# Fitting a minibinder to a bacterial DUF2284 protein

The surface our binder covers is a short helical stretch and its neighboring loops on a bacterial DUF2284 domain-containing protein. It mixes tyrosines, leucines, cysteines and acidic side chains, and our 75-residue minibinder faces it with two helices.

Target sequence: MNVSKIKDLLERLTKEKVKEFILINPKEVVTAEWVRLKCQYGCDGYGLCLTCPPYSPEPSRTRKILDSYSIAALLWQPRGWQNLRRVCAELEREIFLSGYYKSFAMPSGPCELCEECALKYPCNHPELARPSMEACGIDVYATVRKFGLPIEVVKDETCMANYYGLLLIE

Starting binder: QSEAEVRAIMAFIRRKITRVIRVIKLHKAELDALPDQGSAEAQFLRDLIRALKYNLRRFINRYEDYYAKLQALLQ

The two are predicted to dock like this:
């Protein structure tokens, strides 16, 4: 089905749940090997959560996954809106139920669904647990800047956080 | 930050430290049980253990930073 139909669907599904979305070609999403390297040395969740490296896909694998899609939505969530991780899981499900059987979401931030991840498959929350864009090796800064969406380098304790998620549709 | 907030953060970090140590021990046992120490699986476990030890050090340093904050608040 066409982009117009997907846009109308997402406008309805995202109402009051995200600040804004845009439809993008997944080829515009930037992956980079350095993203996972930075995570290895700076992420509290490295090796401690199935949605984090090294369990999350490497950038090269993410690139192959992205290339199997033609339509994605980039979701923007400023600080203070609904939890993007939960919204992404809901949107993925609603898009799937609308006939897009390949739908898959990549939220922001670490998974916090369990106090301690069991590190065993299947995950205790398979319907909600998703790797973040950065955990999958996506350069969120480079990707978002292509579309003129706000992203700022954090100055101090309260980064003016703009959270982004990616919804792979078809 | 209040004394109660600092103490809560320190307790959280302490639980993380305990967990990381437990996870490292688990993966060391898995590595020791592998018949082929040159396998891809063995290399994955060695790299993972190394990364977990790095995170353990980071968590310990963070705990010490909050301990110093607590001492300053108690002055």
């Amino acid at each position: 089905m066409n982009v117009s139909k997907i846009k109308d669907l997402l406008e309805r599904l995202t109402k009051e749940k995200v600040k804004e979305f845009i439809l993008i070609n997944p080829k515009e999403v930037v992956t980079a090997e350095w993203v996972r390297l930075k995570c290895q040395y700076g992420c509290d969740g490295y090796g401690l959560c199935l949605t984090c490296p090294p369990y999350s896909p490497e950038p090269s694998r993410t690139r192959k996954i992205l290339d199997s899609y033609s339509i994605a939505a980039l979701l923007w969530q400023p600080r203070g809106w609904q939890n993007l991780r939960r919204v992404c899981a809901e949107l993925e499900r609603e898009i799937f139920l609308s006939g897009y059987y390949k739908s898959f979401a990549m939220p922001s931030g670490p998974c916090e669904l369990c106090e301690e991840c069991a590190l065993k498959y299947p995950c205790n929350h398979p319907e909600l647990a998703r790797p973040s864009m950065e955990a999958c090796g996506i350069d969120v800064y480079a990707t978002v800047r292509k579309f003129g969406l706000p992203i700022e380098v954090v100055k101090d304790e309260t980064c003016m956080a703009n959270y982004y998620g990616l919804l792979l549709i078809e | 930050q209040s004394e109660a907030e600092v103490r809560a953060i320190m307790a959280f970090i302490r639980r993380k430290i305990t967990r990381v140590i437990r996870v490292i021990k688990l993966h060391k046992a898995e590595l020791d049980a592998l018949p082929d120490q040159g396998s891809a699986e063995a290399q994955f476990l060695r790299d993972l253990i190394r990364a977990l030890k790095y995170n353990l050090r980071r968590f310990i340093n963070r705990y010490e930073d909050y301990y110093a904050k607590l001492q300053a608040l108690l002055q």

None of these binders has been made or tested; all structures and outcomes are computed. We compare each variant with the template, the best design so far. Substitutions always belong to the binder.

## L48->W

Q: Which better describes the L48->W variant: a stronger binder than the template, or a weaker one?

A: A weaker one, by prediction. The binder's L48, on helix 2, rests against target P54. With tryptophan there, the complex cannot be modelled reliably. The indole may be too large for a spot that leucine fits.

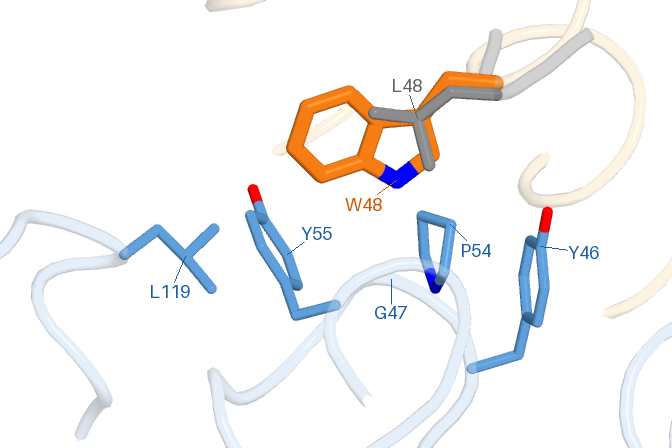
L48->W near target Y46, P54 and Y55, with the old side chain gray, the new one orange and target residues blue. Throughout, dashed lines are the polar contacts of just the one model drawn; the text counts only contacts that most of the models share.

## N55->F

Q: Were the binder to carry N55->F, how would it fare?

A: Likely worse than the template. N55, on helix 2, hydrogen-bonds to the backbone of target C43. Phenylalanine cannot make that bond and needs more room, which may explain why no dependable binding arrangement emerges.

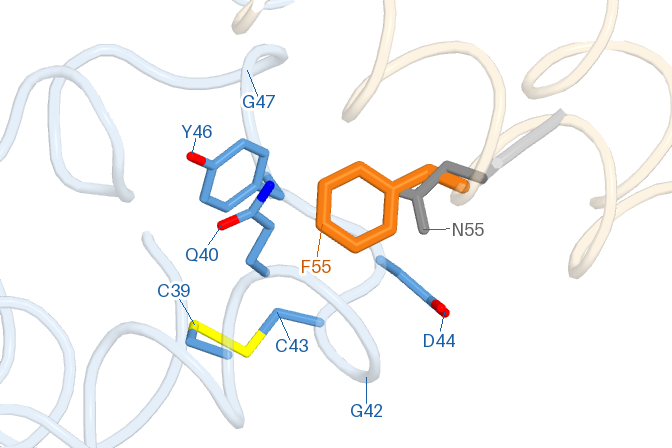
N55->F, laid onto the earlier design's pose, near target Q40, C43 and Y46.

## N55->H

Q: Can N55->H be regarded as beneficial for engaging the target?

A: Yes, it is predicted to be beneficial. Histidine trades the bond to target C43 for one to the backbone of Q40 and leans against Y41 and Y46. The binder's Y54 gains a hydrogen bond to the target's Y41 backbone, while its K16 loses a salt bridge to target D44. A compact, polar ring seems to serve both backbone and tyrosines. H55 enters the template.

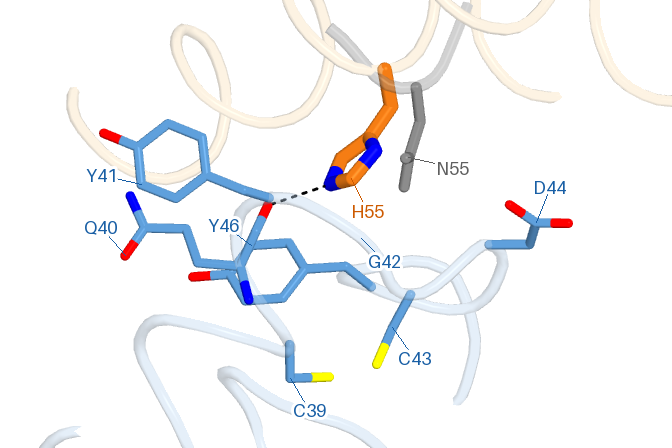
N55->H beside target Q40, Y41, C43 and Y46.

## A51->F

Q: Is the A51->F variant predicted to improve on the template?

A: Yes, an improvement. A51, one turn from H55, reaches only target Y46. Phenylalanine spans Q40, Y41 and Y46, and the binder's H55 now also meets target G42. The ring probably covers aromatic surface that a methyl group leaves open. We keep F51.

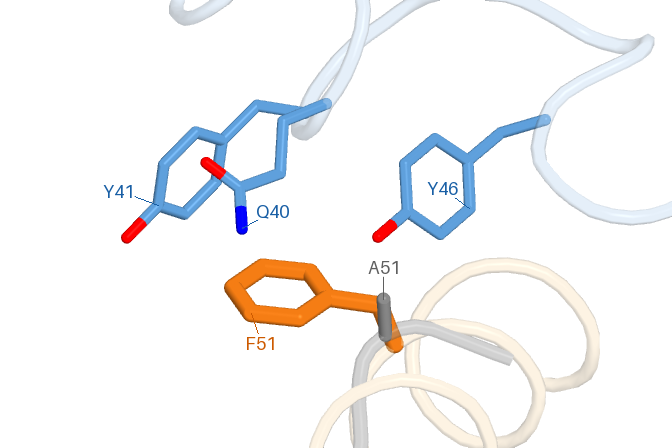
A51->F with target Q40, Y41 and Y46.

## R19->Y + F51->L

Q: If the R19->Y + F51->L variant were made, would it lose its grip?

A: Yes, its predicted grip loosens greatly. R19, on helix 1, lies against target L48 and E116, hydrogen-bonds to the backbones of L48 and C117, and forms a salt bridge with E116. The variant gives up both that arginine and the ring at 51, and has no trustworthy pose. Either change could be responsible.

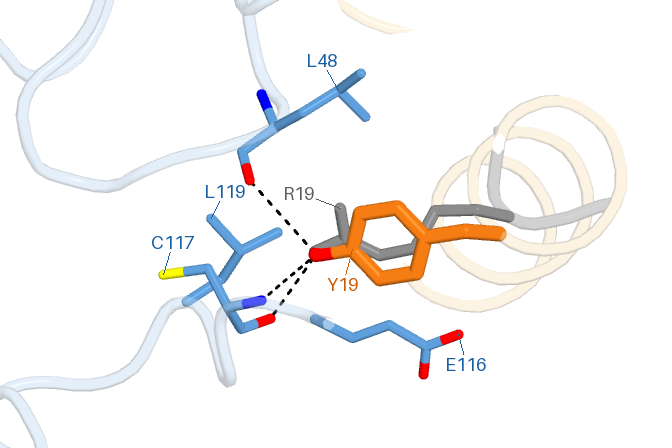
R19->Y near target L48, E116 and C117.

## R19->Q + A72->R

Q: Is R19->Q + A72->R a stronger binder than the template, or a weaker one?

A: Neither; it is predicted to bind about equally. Glutamine still lies against target L48 and E116 and bonds to the L48 backbone, but loses the C117 bond and the salt bridge. Position 72, on helix 2, makes no lasting target contact either way. The charge at 19 thus appears dispensable. The template is unchanged.

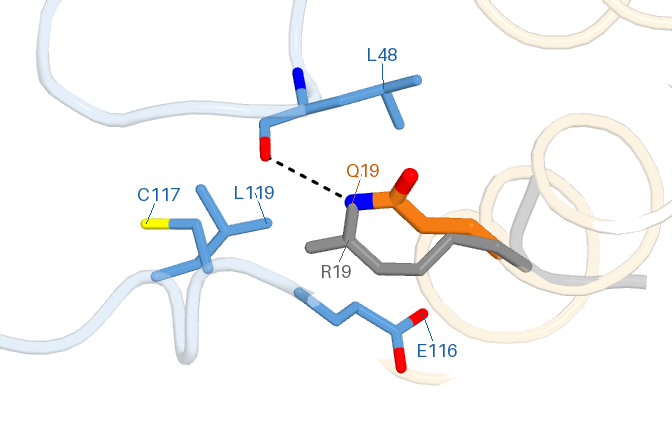
R19->Q among target L48, E116, C117 and L119.

## R19->Q + H27->R

Q: How would a binder carrying R19->Q + H27->R fare?

A: Likely better than the template. Q19 makes the same contacts as in the previous variant. On helix 1, H27 only grazes target Y55 and L119, whereas the longer arginine hydrogen-bonds to Y55. Since the other Q19 variant merely breaks even, R27 is the likelier source of the gain, though it is never tried alone. Both substitutions carry forward.

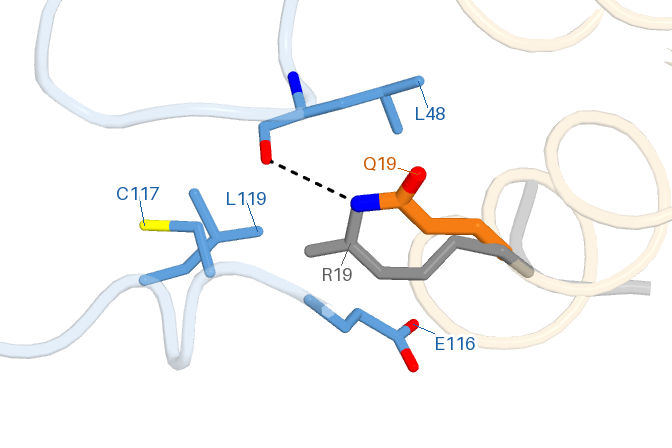
R19->Q facing target L48, E116 and C117.

## H55->Y

Q: Should we expect H55->Y to benefit binding?

A: No, it is predicted to be severely detrimental. H55 bonds to the target's Q40 backbone while nestling against Y41, G42 and Y46. Tyrosine, like phenylalanine earlier, leaves the binder without a credible placement. Its hydroxyl offers no rescue, suggesting that this site needs a small side chain as well as a polar one.

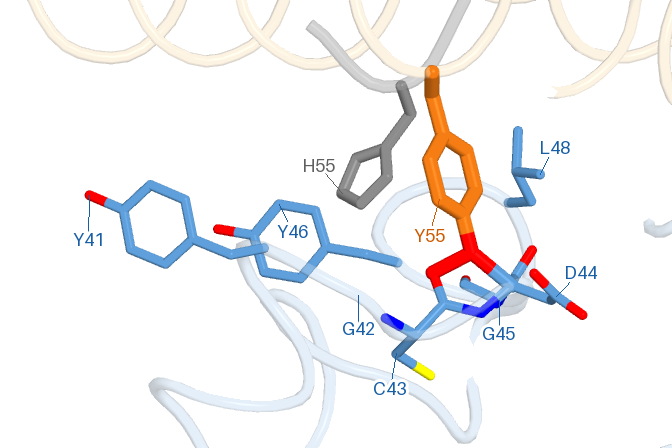
H55->Y near target Y41, G42 and Y46.

## F51->A

Q: Does the prediction make F51->A an improvement on the template?

A: No, a step backward. Alanine retains target Y46 but loses Q40 and Y41, and the binder's H55 loses touch with target G42. This reverses the earlier gain and supports the idea that the phenyl ring both covers the target and helps seat its neighbor.

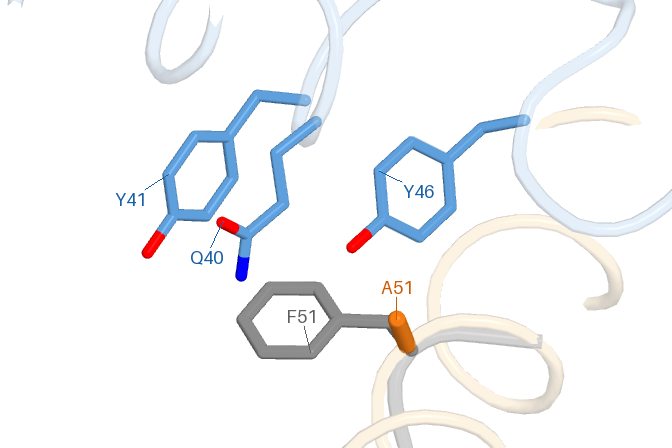
F51->A beside target Q40, Y41 and Y46.

## K16->F + Y54->F

Q: Would K16->F + Y54->F loosen the binder's hold?

A: Yes, the modelled hold is far looser. K16, on helix 1, only brushes target D44 and L48. Y54, on helix 2, lies against target Y41 and bonds to its backbone. The variant cannot be positioned with confidence. Losing the tyrosine hydroxyl could matter, as could putting a greasy ring near an aspartate; we cannot separate the two.

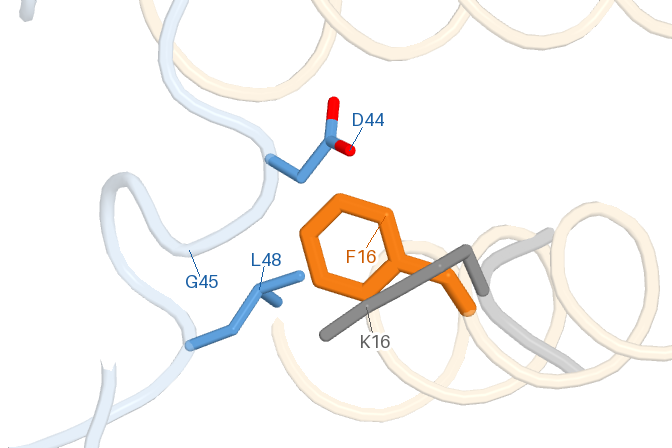
K16->F, laid onto the earlier design's pose, near target D44, G45 and L48.

## F12->Y + L26->M

Q: Does F12->Y + L26->M make a stronger binder or a weaker one?

A: A stronger one, the prediction says. Both positions lie on helix 1. F12 hardly reaches target D44, but tyrosine adds a hydroxyl that hydrogen-bonds to it. L26 has no stable target contact, while the longer, flexible methionine settles against target L119. Either new contact may contribute, and both substitutions join the template.

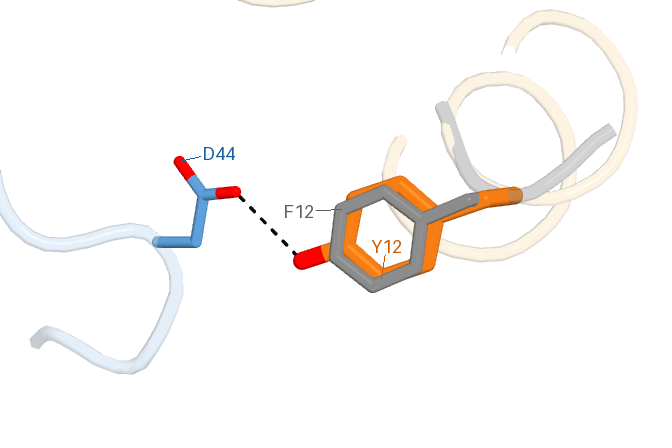
F12->Y next to target D44.

## K16->L + F44->W

Q: With K16->L + F44->W, how would the binder compare with the template?

A: Likely far worse. K16 sits at the fringe of target D44 and L48, and F44, on helix 2, covers target P54 and Y55. No convincing complex results. Tryptophan may crowd that patch, but this is also another poor result with a hydrophobic residue at 16, so the cause stays open.

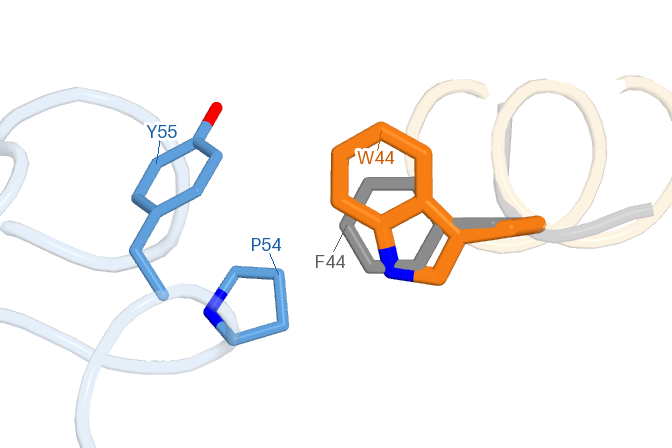
F44->W, laid onto the earlier design's pose, by target P54 and Y55.

## E64->R

Q: Can we count E64->R as beneficial?

A: No, it is predicted to be inconsequential. Neither residue at this helix 2 position holds a contact with the target, so the charge reversal presumably goes unfelt at the interface. E64 stays.

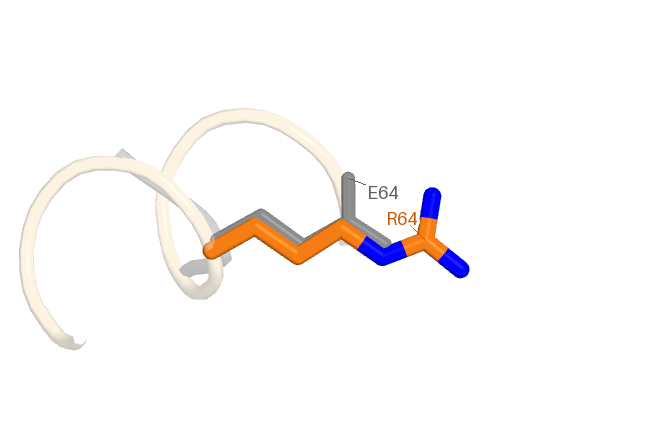
E64->R, with no target residue close enough to draw.

## Q19->R + F59->L

Q: Is Q19->R + F59->L expected to be an advance on the template?

A: No, a large step backward. Arginine keeps glutamine's contacts and regains the bond to the target's C117 backbone. On helix 2, however, leucine loses the contact F59 makes with target D44, and the binder's L52 parts from target G47. Because arginine serves well at 19 in earlier templates, suspicion falls on F59->L, although it is not isolated.

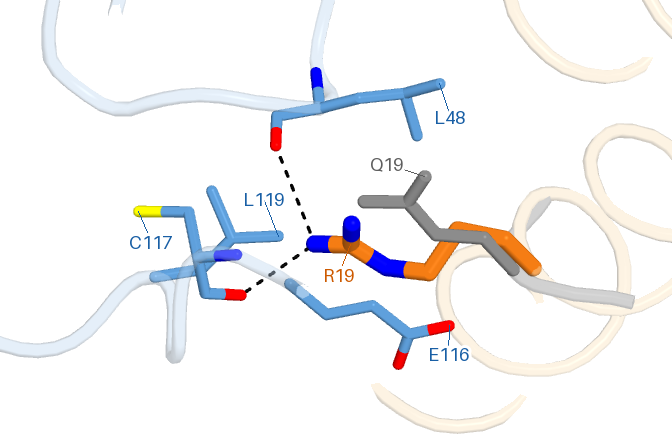
Q19->R with target L48, E116 and C117.

## I9->M

Q: Would the I9->M variant lose its grip on the target?

A: No, its computed grip stays about the same. Position 9, early in helix 1, has no persistent target contact with either side chain, and the binder seems to tolerate one hydrophobic residue in place of another. We retain I9.

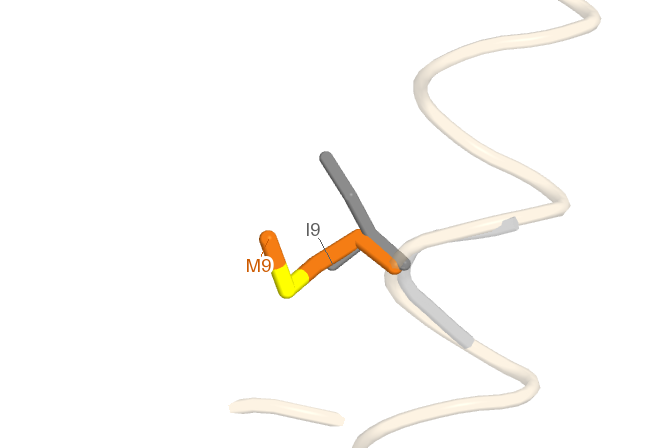
I9->M, with no target residue near enough to show.

## R22->S + F51->R

Q: Stronger or weaker: which describes R22->S + F51->R?

A: Much weaker, as predicted. Serine removes the salt bridge from R22, on helix 1, to target E116. R51 touches and hydrogen-bonds to target Q40 and Y46, but gives up the contact F51 has with Y41. The binder's Q19 also loses its bond to the target's L48 backbone. The new hydrogen bonds apparently cannot repay these losses, whose shares remain unknown.

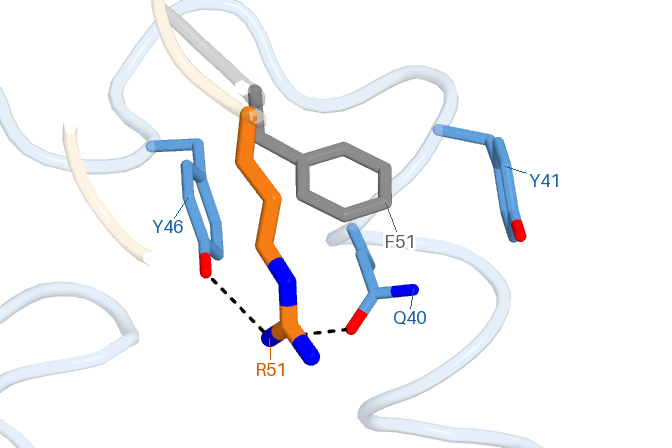
R22->S is paired with the substitution shown, F51->R, beside target Q40, Y41 and Y46.

## What this target wants

The best design is the template carrying F12->Y + R19->Q + L26->M + H27->R + A51->F + N55->H. It is predicted to bind far better than the start, with a confidently modelled interface.

Final binder: QSEAEVRAIMAYIRRKITQVIRVIKMRKAELDALPDQGSAEAQFLRDLIRFLKYHLRRFINRYEDYYAKLQALLQ

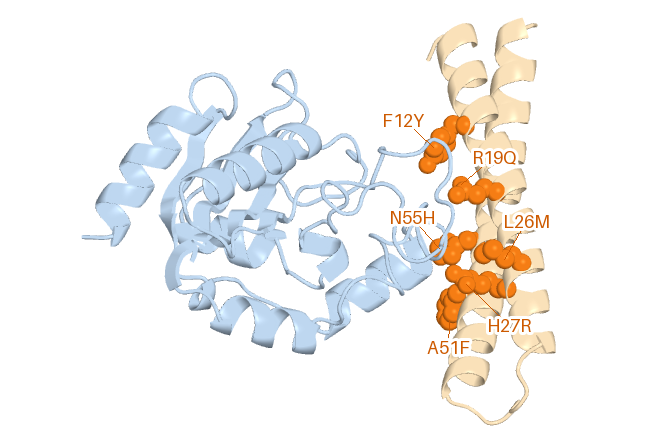
The final complex, target pale blue and binder pale orange, with side chains that differ from the start as orange spheres.

The clearest lessons come from helix 2. The predictions favor phenylalanine at 51 across target Q40, Y41 and Y46, and a compact, polar histidine at 55 bonding to the Q40 backbone. The binder's Y54 bonds to target Y41 alongside them, and its F44, L48 and L52 provide hydrophobic cover for target Y55, P54 and G47.

Around target D44, the favored design places a hydroxyl from Y12, positive charges from R58 and R62, and the ring of F59. Along helix 1, V20, V23 and M26 meet the target's L48 and L119, R22 pairs with its E116, and R27 reaches its Y55. Position 19 accepts glutamine or arginine, both able to bond to the target's L48 backbone. The substitutions at 9, 64 and 72 bring no evident gain.

The predictions argue against tryptophan at 48, phenylalanine or tyrosine at 55, and alanine at 51. With less certainty, since these changes come only in pairs, they discourage hydrophobic residues at 16, tyrosine at 19, serine at 22, tryptophan at 44, leucine or arginine at 51, phenylalanine at 54 and leucine at 59.